Designing a minibinder against a Halobacteriales DUF393 protein

How can a small protein cover a surface where oily side chains lie among charges? Nonpolar groups benefit from being buried, while charged groups pay for losing water unless they find a partner. This site on the DUF393 domain-containing protein from Halobacteriales has both, spread over helices and loops. The binder is a two-helix protein of 63 residues.

Target sequence: MTESATFVYDDECGFCTWCAQRLIDHSELAVIGFSDLDDEQRERLPEDWREGAHLITDEQVYSFGEAIEQAFERSDLAPPKSDDTLDFLRQFSDYNRLRERLYREAADRRALWGKFARQETPVRRN

Starting binder: SEEQERRDRAEFERLARGAAASFFLYIEAVDAGDRRAARFAARDYRRFLRELRELLREVRRRQ

Here is the predicted structure of the unmutated complex.
Amino acid sequence: MTESATFVYDDECGFCTWCAQRLIDHSELAVIGFSDLDDEQRERLPEDWREGAHLITDEQVYSFGEAIEQAFERSDLAPPKSDDTLDFLRQFSDYNRLRERLYREAADRRALWGKFARQETPVRRN
Amino acid sequence: SEEQERRDRAEFERLARGAAASFFLYIEAVDAGDRRAARFAARDYRRFLRELRELLREVRRRQ
Repeated sequence: MTESATFVYDDECGFCTWCAQRLIDHSELAVIGFSDLDDEQRERLPEDWREGAHLITDEQVYSFGEAIEQAFERSDLAPPKSDDTLDFLRQFSDYNRLRERLYREAADRRALWGKFARQETPVRRN
Repeated sequence: SEEQERRDRAEFERLARGAAASFFLYIEAVDAGDRRAARFAARDYRRFLRELRELLREVRRRQ
């Protein structure tokens, strides 16, 4: 049974765009940019939503590094046999903080990721 | 101690960076259709995650 989820990203972020391109190719996720958000989706996002990516599911919204991690877990790109260990690690605030720092570092390297991003904003509505 | 905490944070960062690097190598290998590289990267990723789990258990036990 396939969970319906939408990956939302900042198309001015090269790292996020790189992620979105992979998710379109390797998952059933809907993938949209910020300009494609509707009012209901935007209302579910945190106040600082413009600062990174999100994964909107029926039951909750994941943001930033957690959103990236959760989105790839829902793709064919999820490395095998890693989800149980990730579930354990997510229980620790030290892991969650480090994940978010690494996400920010990756996103801050926008110039490097920009040369791998397509010129068109990847979008797939489901 | 502060020294032990500093060592734990440094090890935590090393392992997490290894996991992140291995994850992206895995993605690149799958995109390229390089099954051998993908297998090695996935194995490294799982190893780094397990080492992170063990480190967290050890740090918690010391507290």

All structures here are predicted, and the binding outcomes are computed from them, not measured. Each variant mutates the best binder so far, called the parent.

1. What happens when binder Phe23, which rests against the target's Phe72 and Pro79 from the first helix, changes to Tyr? Predicted binding is unchanged, and the parent stays. The ring keeps both partners and also reaches target Leu77, hydrogen bonding to its backbone. Some second-helix contacts disappear, which may offset the gain.

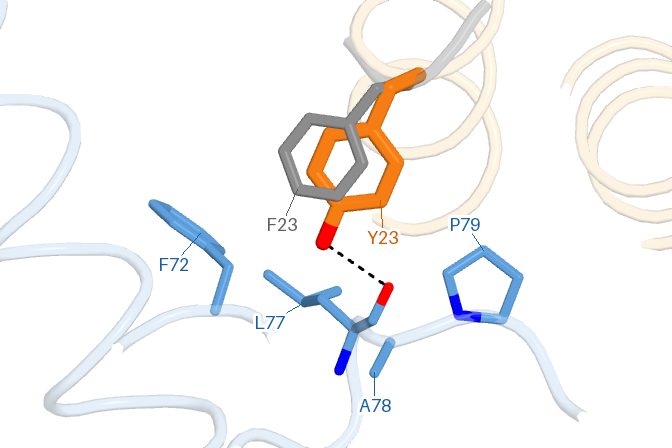
Phe23 to Tyr near target Phe72, Leu77 and Pro79, with the old side chain gray, the new one orange and target residues blue. Dashes in these pictures mark polar contacts in a single prediction; the text counts only contacts that most of the models share.

2. On the binder's second helix, Arg46 touches target Lys81 and hydrogen bonds to the backbone of Pro80. What does reversing its charge, Arg46 to Asp, do? The calculation shows no clear preference, so Arg remains. The short Asp only grazes Pro80, suggesting that the original contacts contribute little overall.

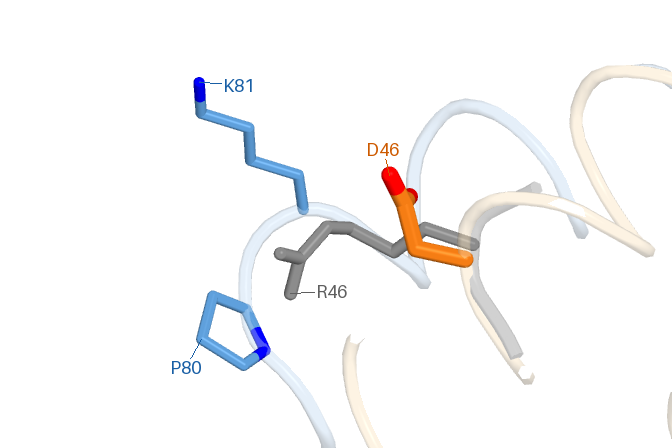
Arg46 to Asp beside target Pro80 and Lys81.

3. Binder Ile27 sits among the target's Trp18, Arg22, Phe72 and Leu77. How does Ile27 to Glu fare? It is predicted to impair binding, and the complex cannot be modelled reliably. Although Glu could in principle pair with Arg22, the other neighbors are nonpolar, and burying a charge among them is probably too costly.

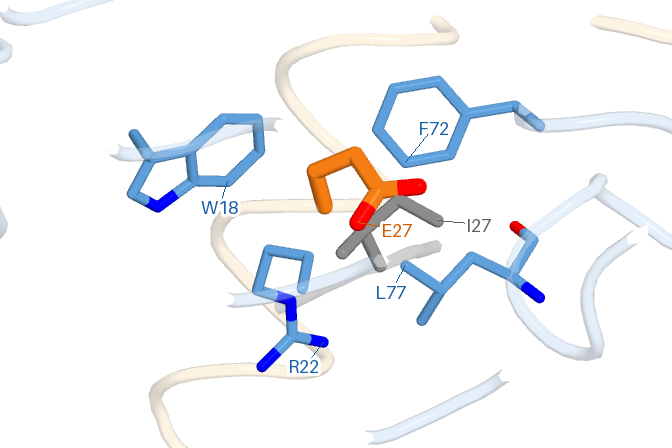
Ile27 to Glu with target Trp18, Arg22, Phe72 and Leu77.

4. Binder Phe12 lies against target Asp94, Tyr95 and Leu98, while Arg46 meets target Pro80 and Lys81. What follows from combining Phe12 to Leu with Arg46 to Gln? Predicted binding is greatly improved, and this variant becomes the parent. Leu12 keeps Asp94 and Leu98, Gln46 settles against target Pro79, and binder Glu13 gains contact with Leu98, although binder Phe23 and Tyr26 leave Pro79. The smaller Leu may let the first helix seat more comfortably, but neither mutation is tested alone, so the credit belongs to the pair.

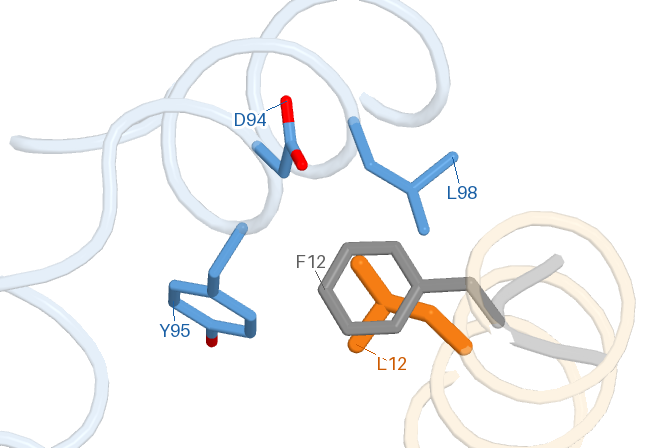
Phe12 to Leu beside target Asp94, Tyr95 and Leu98.

5. What if binder Ile27, still among target Trp18, Arg22, Phe72 and Leu77, is shortened to Val? Predicted binding stays about level, and Ile is retained. Val loses Phe72 but keeps the other partners. Set beside the Glu result, this suggests that nonpolar character matters more here than exact size.

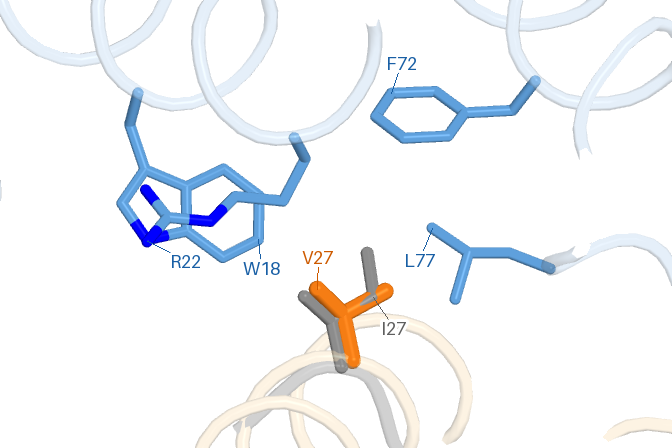
Ile27 to Val among target Trp18, Arg22, Phe72 and Leu77.

6. In the parent, Phe23 touches target Phe72 and Tyr26 touches target Leu77. How do Phe23 to Leu and Tyr26 to Trp work together? They leave predicted binding unchanged and are not kept. Leu23 switches to target Pro79, while Trp26 spreads along the loop from Leu77 to Pro80 and hydrogen bonds to the Leu77 backbone. Lost contacts with target Phe72 and, through binder Phe24, with Phe15 may cancel the wider coverage.

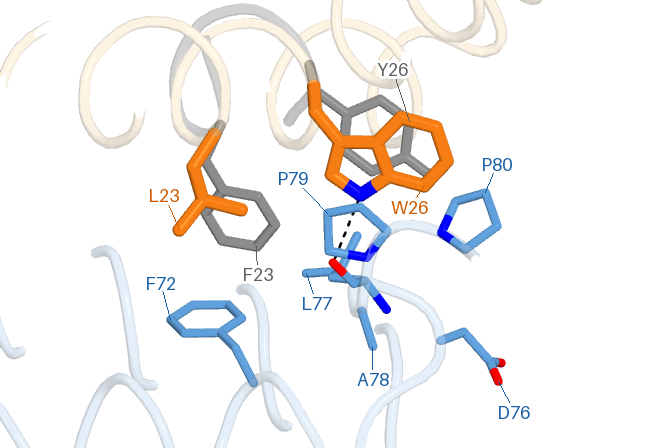
Tyr26 to Trp and Phe23 to Leu near target Phe72 and the stretch from Asp76 to Pro80.

7. Binder Leu12 contacts target Asp94 and Leu98. Binder Arg17 lies on target Leu102, close to the like charge of Arg101, and forms a salt bridge with Glu105. What comes of Leu12 to Glu with Arg17 to Val? The pair is disfavored by the calculation. Glu12 gives up its packing and puts a negative charge near Asp94, while Val17 keeps Leu102 but loses the salt bridge. Either change could account for the decline.

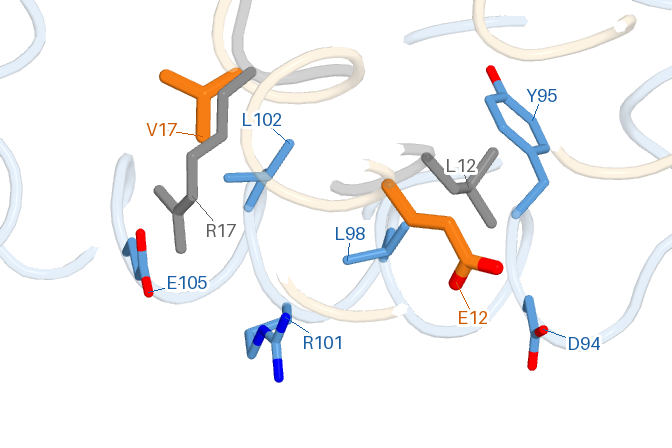
Leu12 to Glu and Arg17 to Val facing target Asp94, Leu98, Arg101, Leu102 and Glu105.

8. How does the uncharged mutation Leu12 to Gln, made alone, fare against the same target Asp94 and Leu98? Predicted binding is reduced. Gln makes only glancing contact with either residue. Since no charge is introduced, the likely cause is the loss of nonpolar packing against Leu98, which both Phe and Leu provide.

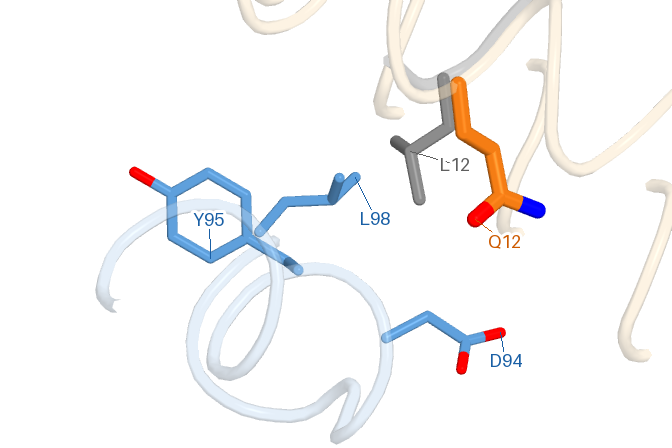
Leu12 to Gln beside target Asp94, Tyr95 and Leu98.

9. Binder Arg9, early in the first helix, just brushes target Asp94. Does Arg9 to Lys make a difference? The calculation finds essentially none, so Arg stays. Lys preserves the charge and makes no lasting contact with the target, as fits a position at the margin of the interface.

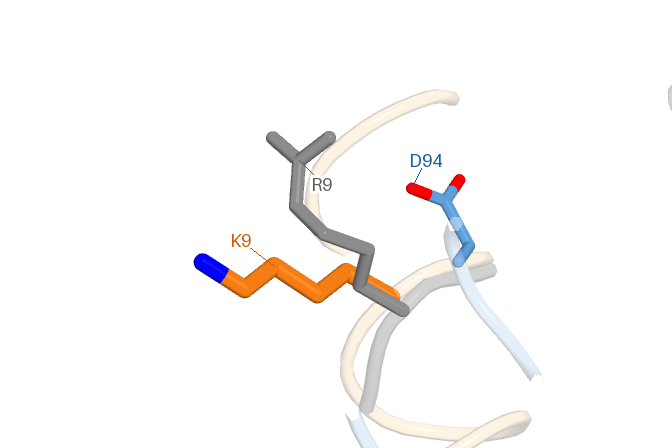
Arg9 to Lys near target Asp94.

10. On the second helix, binder Leu49 lightly touches target Ser82, Thr85, Leu86 and Leu89. What does the isomeric mutation Leu49 to Ile do? It is predicted to impair binding. Ile makes firmer contact with Thr85 and Leu89, yet binder Arg53 loses its hydrogen bond to Thr85, and Gln46 shifts from target Pro79 to the Pro80 backbone. Branching closer to the backbone may disturb these neighbors, though the contacts give no clear explanation.

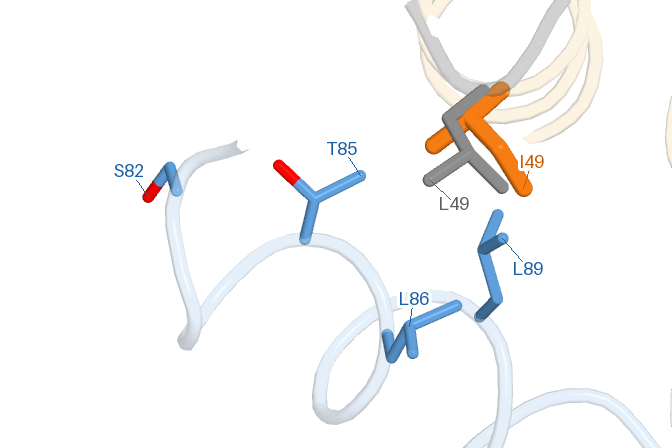
Leu49 to Ile among target Ser82, Thr85, Leu86 and Leu89.

11. Binder Arg17 pairs with target Glu105 beside Arg101 and Leu102, while binder Arg60 hydrogen bonds to target Gln91 and leans on Phe92. What is the effect of Arg17 to His with Arg60 to Tyr? Predicted binding is sharply reduced. His17 keeps Leu102 and hydrogen bonds to Arg101, and Tyr60 keeps Phe92, but the links to Glu105 and Gln91 vanish. Those polar interactions may matter, although their separate contributions are unknown.

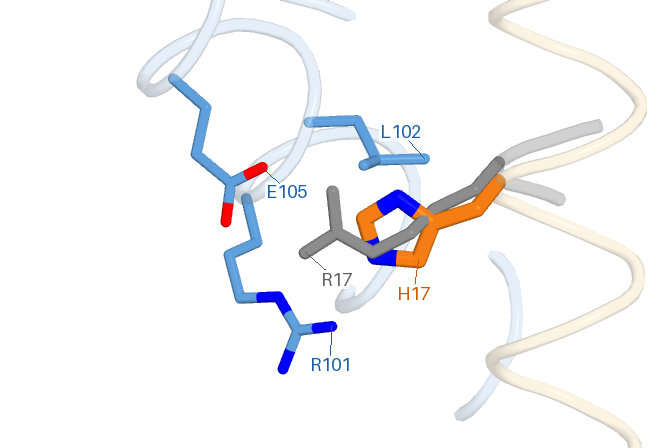
Arg17 to His beside target Arg101, Leu102 and Glu105.

12. Binder Ala42, on the second helix, has no persistent contact with the target. What happens with Ala42 to Val? The calculation favors it, and this variant becomes the parent. Val reaches target Pro79, and binder Tyr26 gains a hydrogen bond to the backbone of target Leu77. The added methyl groups probably fill space beside the proline ring and help steady the loop against the binder.

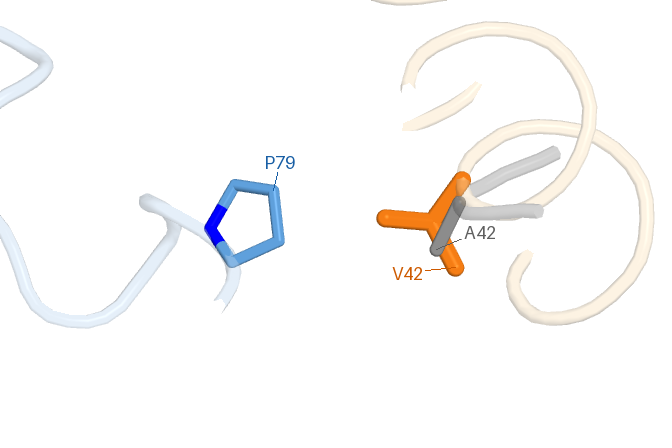
Ala42 to Val beside target Pro79.

13. Binder Phe40, on the same helix, also lacks a regular target partner. How does Phe40 to Arg compare? Predicted binding is unchanged, and Phe stays. Arg finds no partner either, so even this large chemical change seems to fall outside the interface.

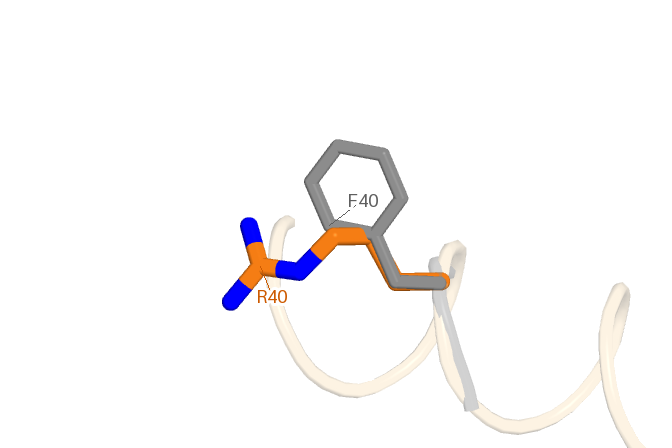
Phe40 to Arg, with no target residue close enough to draw.

14. Binder Ile27 contacts target Trp18, Arg22, Phe72 and Leu77, and binder Arg57 lies against target Phe88. What do Ile27 to Val and Arg57 to Glu do together? The pair is neither favored nor disfavored by the calculation, and the parent stands. Val retains only Trp18 and Arg22, while Glu57 still meets Phe88. A smaller nonpolar residue again appears sufficient at position 27.

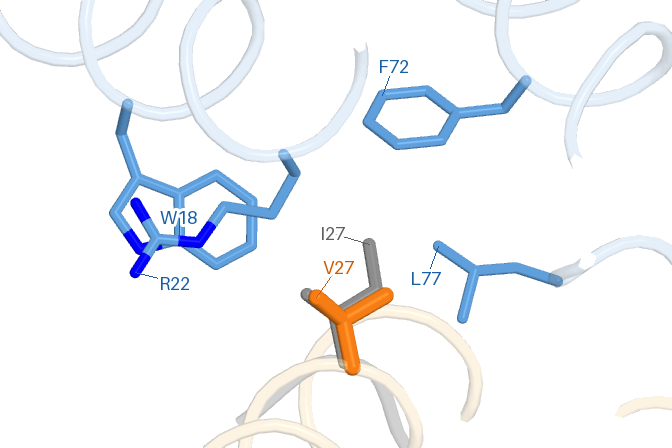
Ile27 to Val with target Trp18, Arg22, Phe72 and Leu77.

15. Binder Gln46 rests on target Pro79. What if it becomes nonpolar, through Gln46 to Ile? Predicted binding holds steady, and Gln is kept. Ile makes the same contact with Pro79. Together with the earlier Asp variant, this suggests that position 46 accepts quite varied chemistry.

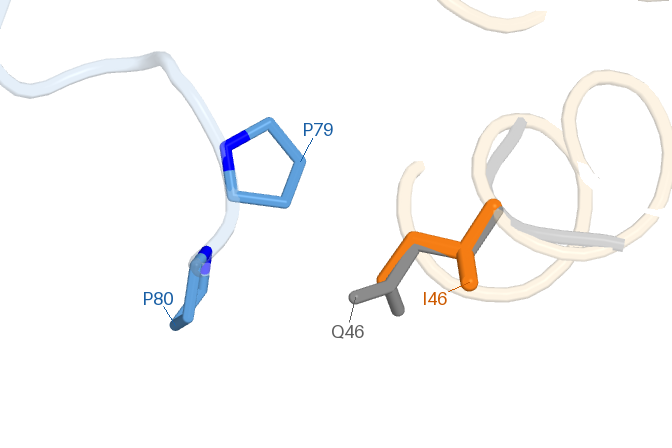
Gln46 to Ile beside target Pro79 and Pro80.

16. Late in the second helix, binder Leu56 meets target Phe92. How does the larger side chain of Leu56 to Tyr fare? It is strongly disfavored by the calculation. Tyr touches target Phe88, Leu89, Phe92, Asp94 and Tyr95, hydrogen bonding to Asp94 and the Tyr95 backbone, but binder Arg57 and Arg60 both lose Phe88. The ring may crowd this end of the interface, so a longer set of contacts need not mean a better fit.

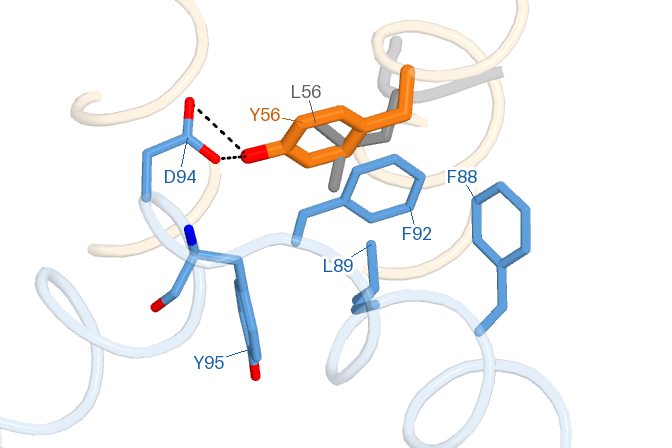
Leu56 to Tyr among target Phe88, Leu89, Phe92, Asp94 and Tyr95.

17. What happens when binder Arg57, lying along target Phe88, is cut back to Ser? There is no appreciable change in predicted binding, and Arg remains. Ser scarcely reaches the ring, which implies that this particular contact is dispensable.

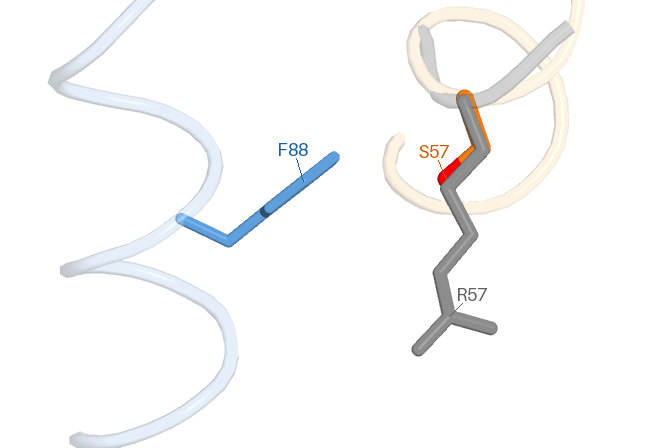
Arg57 to Ser beside target Phe88.

18. And what does Arg57 to Glu do alone, reversing the charge next to target Phe88? Predicted binding is again unchanged, leaving the parent in place. Glu maintains the contact, presumably through its methylene groups. Neither length nor charge seems important at this position.

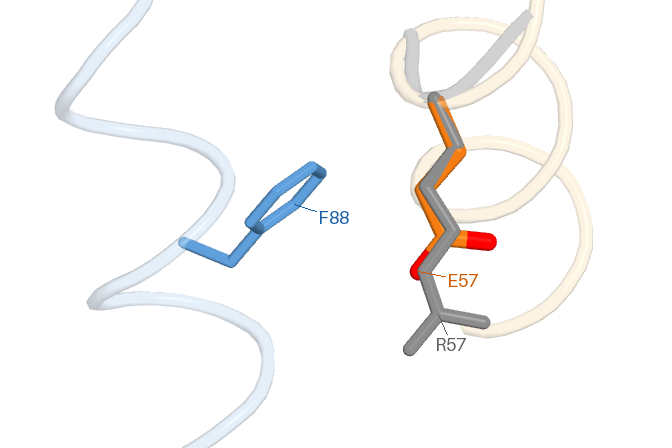
Arg57 to Glu beside target Phe88.

19. Binder Asp31 forms a salt bridge with target Arg22, and Gln46 touches target Pro79. What results from Asp31 to Lys with Gln46 to Lys? The pair is predicted to impair binding severely, and no dependable bound arrangement emerges. Replacing attraction to Arg22 with repulsion is a plausible cause, particularly as position 46 tolerates other residues. Neither Lys is tested alone, however, so both may contribute.

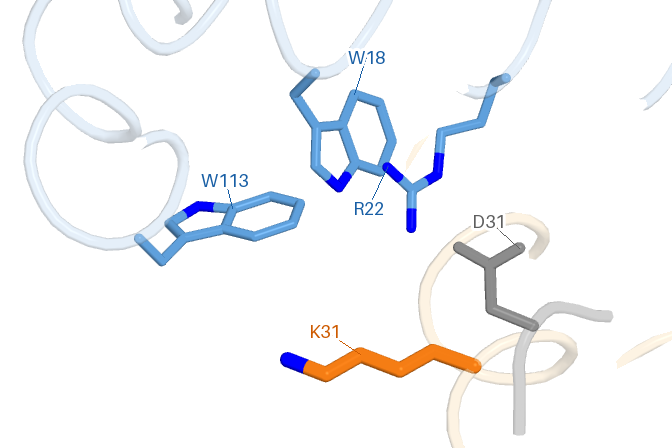
Asp31 to Lys, laid onto the parent's pose, near target Trp18, Arg22 and Trp113.

The best design overall is variant 12, which carries Phe12 to Leu, Ala42 to Val and Arg46 to Gln. Its predicted binding is greatly improved over the start, and its interface is modelled with confidence.

Final binder: SEEQERRDRAELERLARGAAASFFLYIEAVDAGDRRAARFAVRDYQRFLRELRELLREVRRRQ

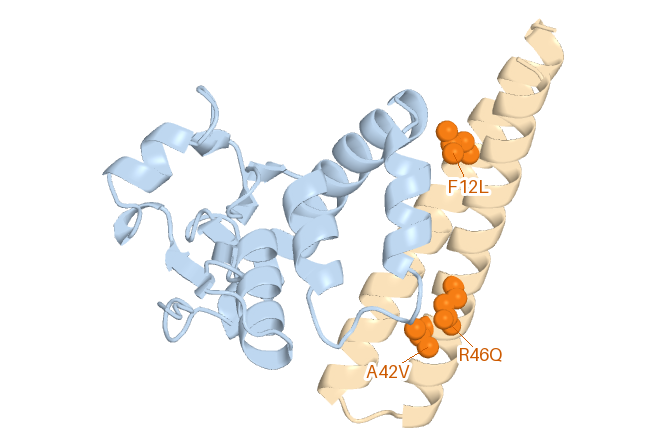
The final complex, with the target pale blue, the binder pale orange and side chains that differ from the start as orange spheres.

The predictions favor nonpolar side chains of moderate size against this target, with complementary charges alongside. On the binder's first helix, that means Leu12 against target Leu98, and Ile or Val at position 27 against target Trp18. Binder Phe23, Phe24 and Tyr26 add aromatic cover over target Phe72, Phe15 and Leu77, respectively. The calculations also support keeping binder Asp31 opposite target Arg22, Arg17 opposite target Glu105, and Arg60 beside target Gln91, though that evidence comes from paired mutations.

On the second helix, the predictions favor Val42 against target Pro79 and Leu at positions 49 and 56. Binder positions 9, 40, 46 and 57 allow some latitude. The changes to avoid, by these calculations, are polar residues at 12, a negative charge at 27, Ile at 49, a bulky Tyr at 56, and probably a positive charge facing target Arg22.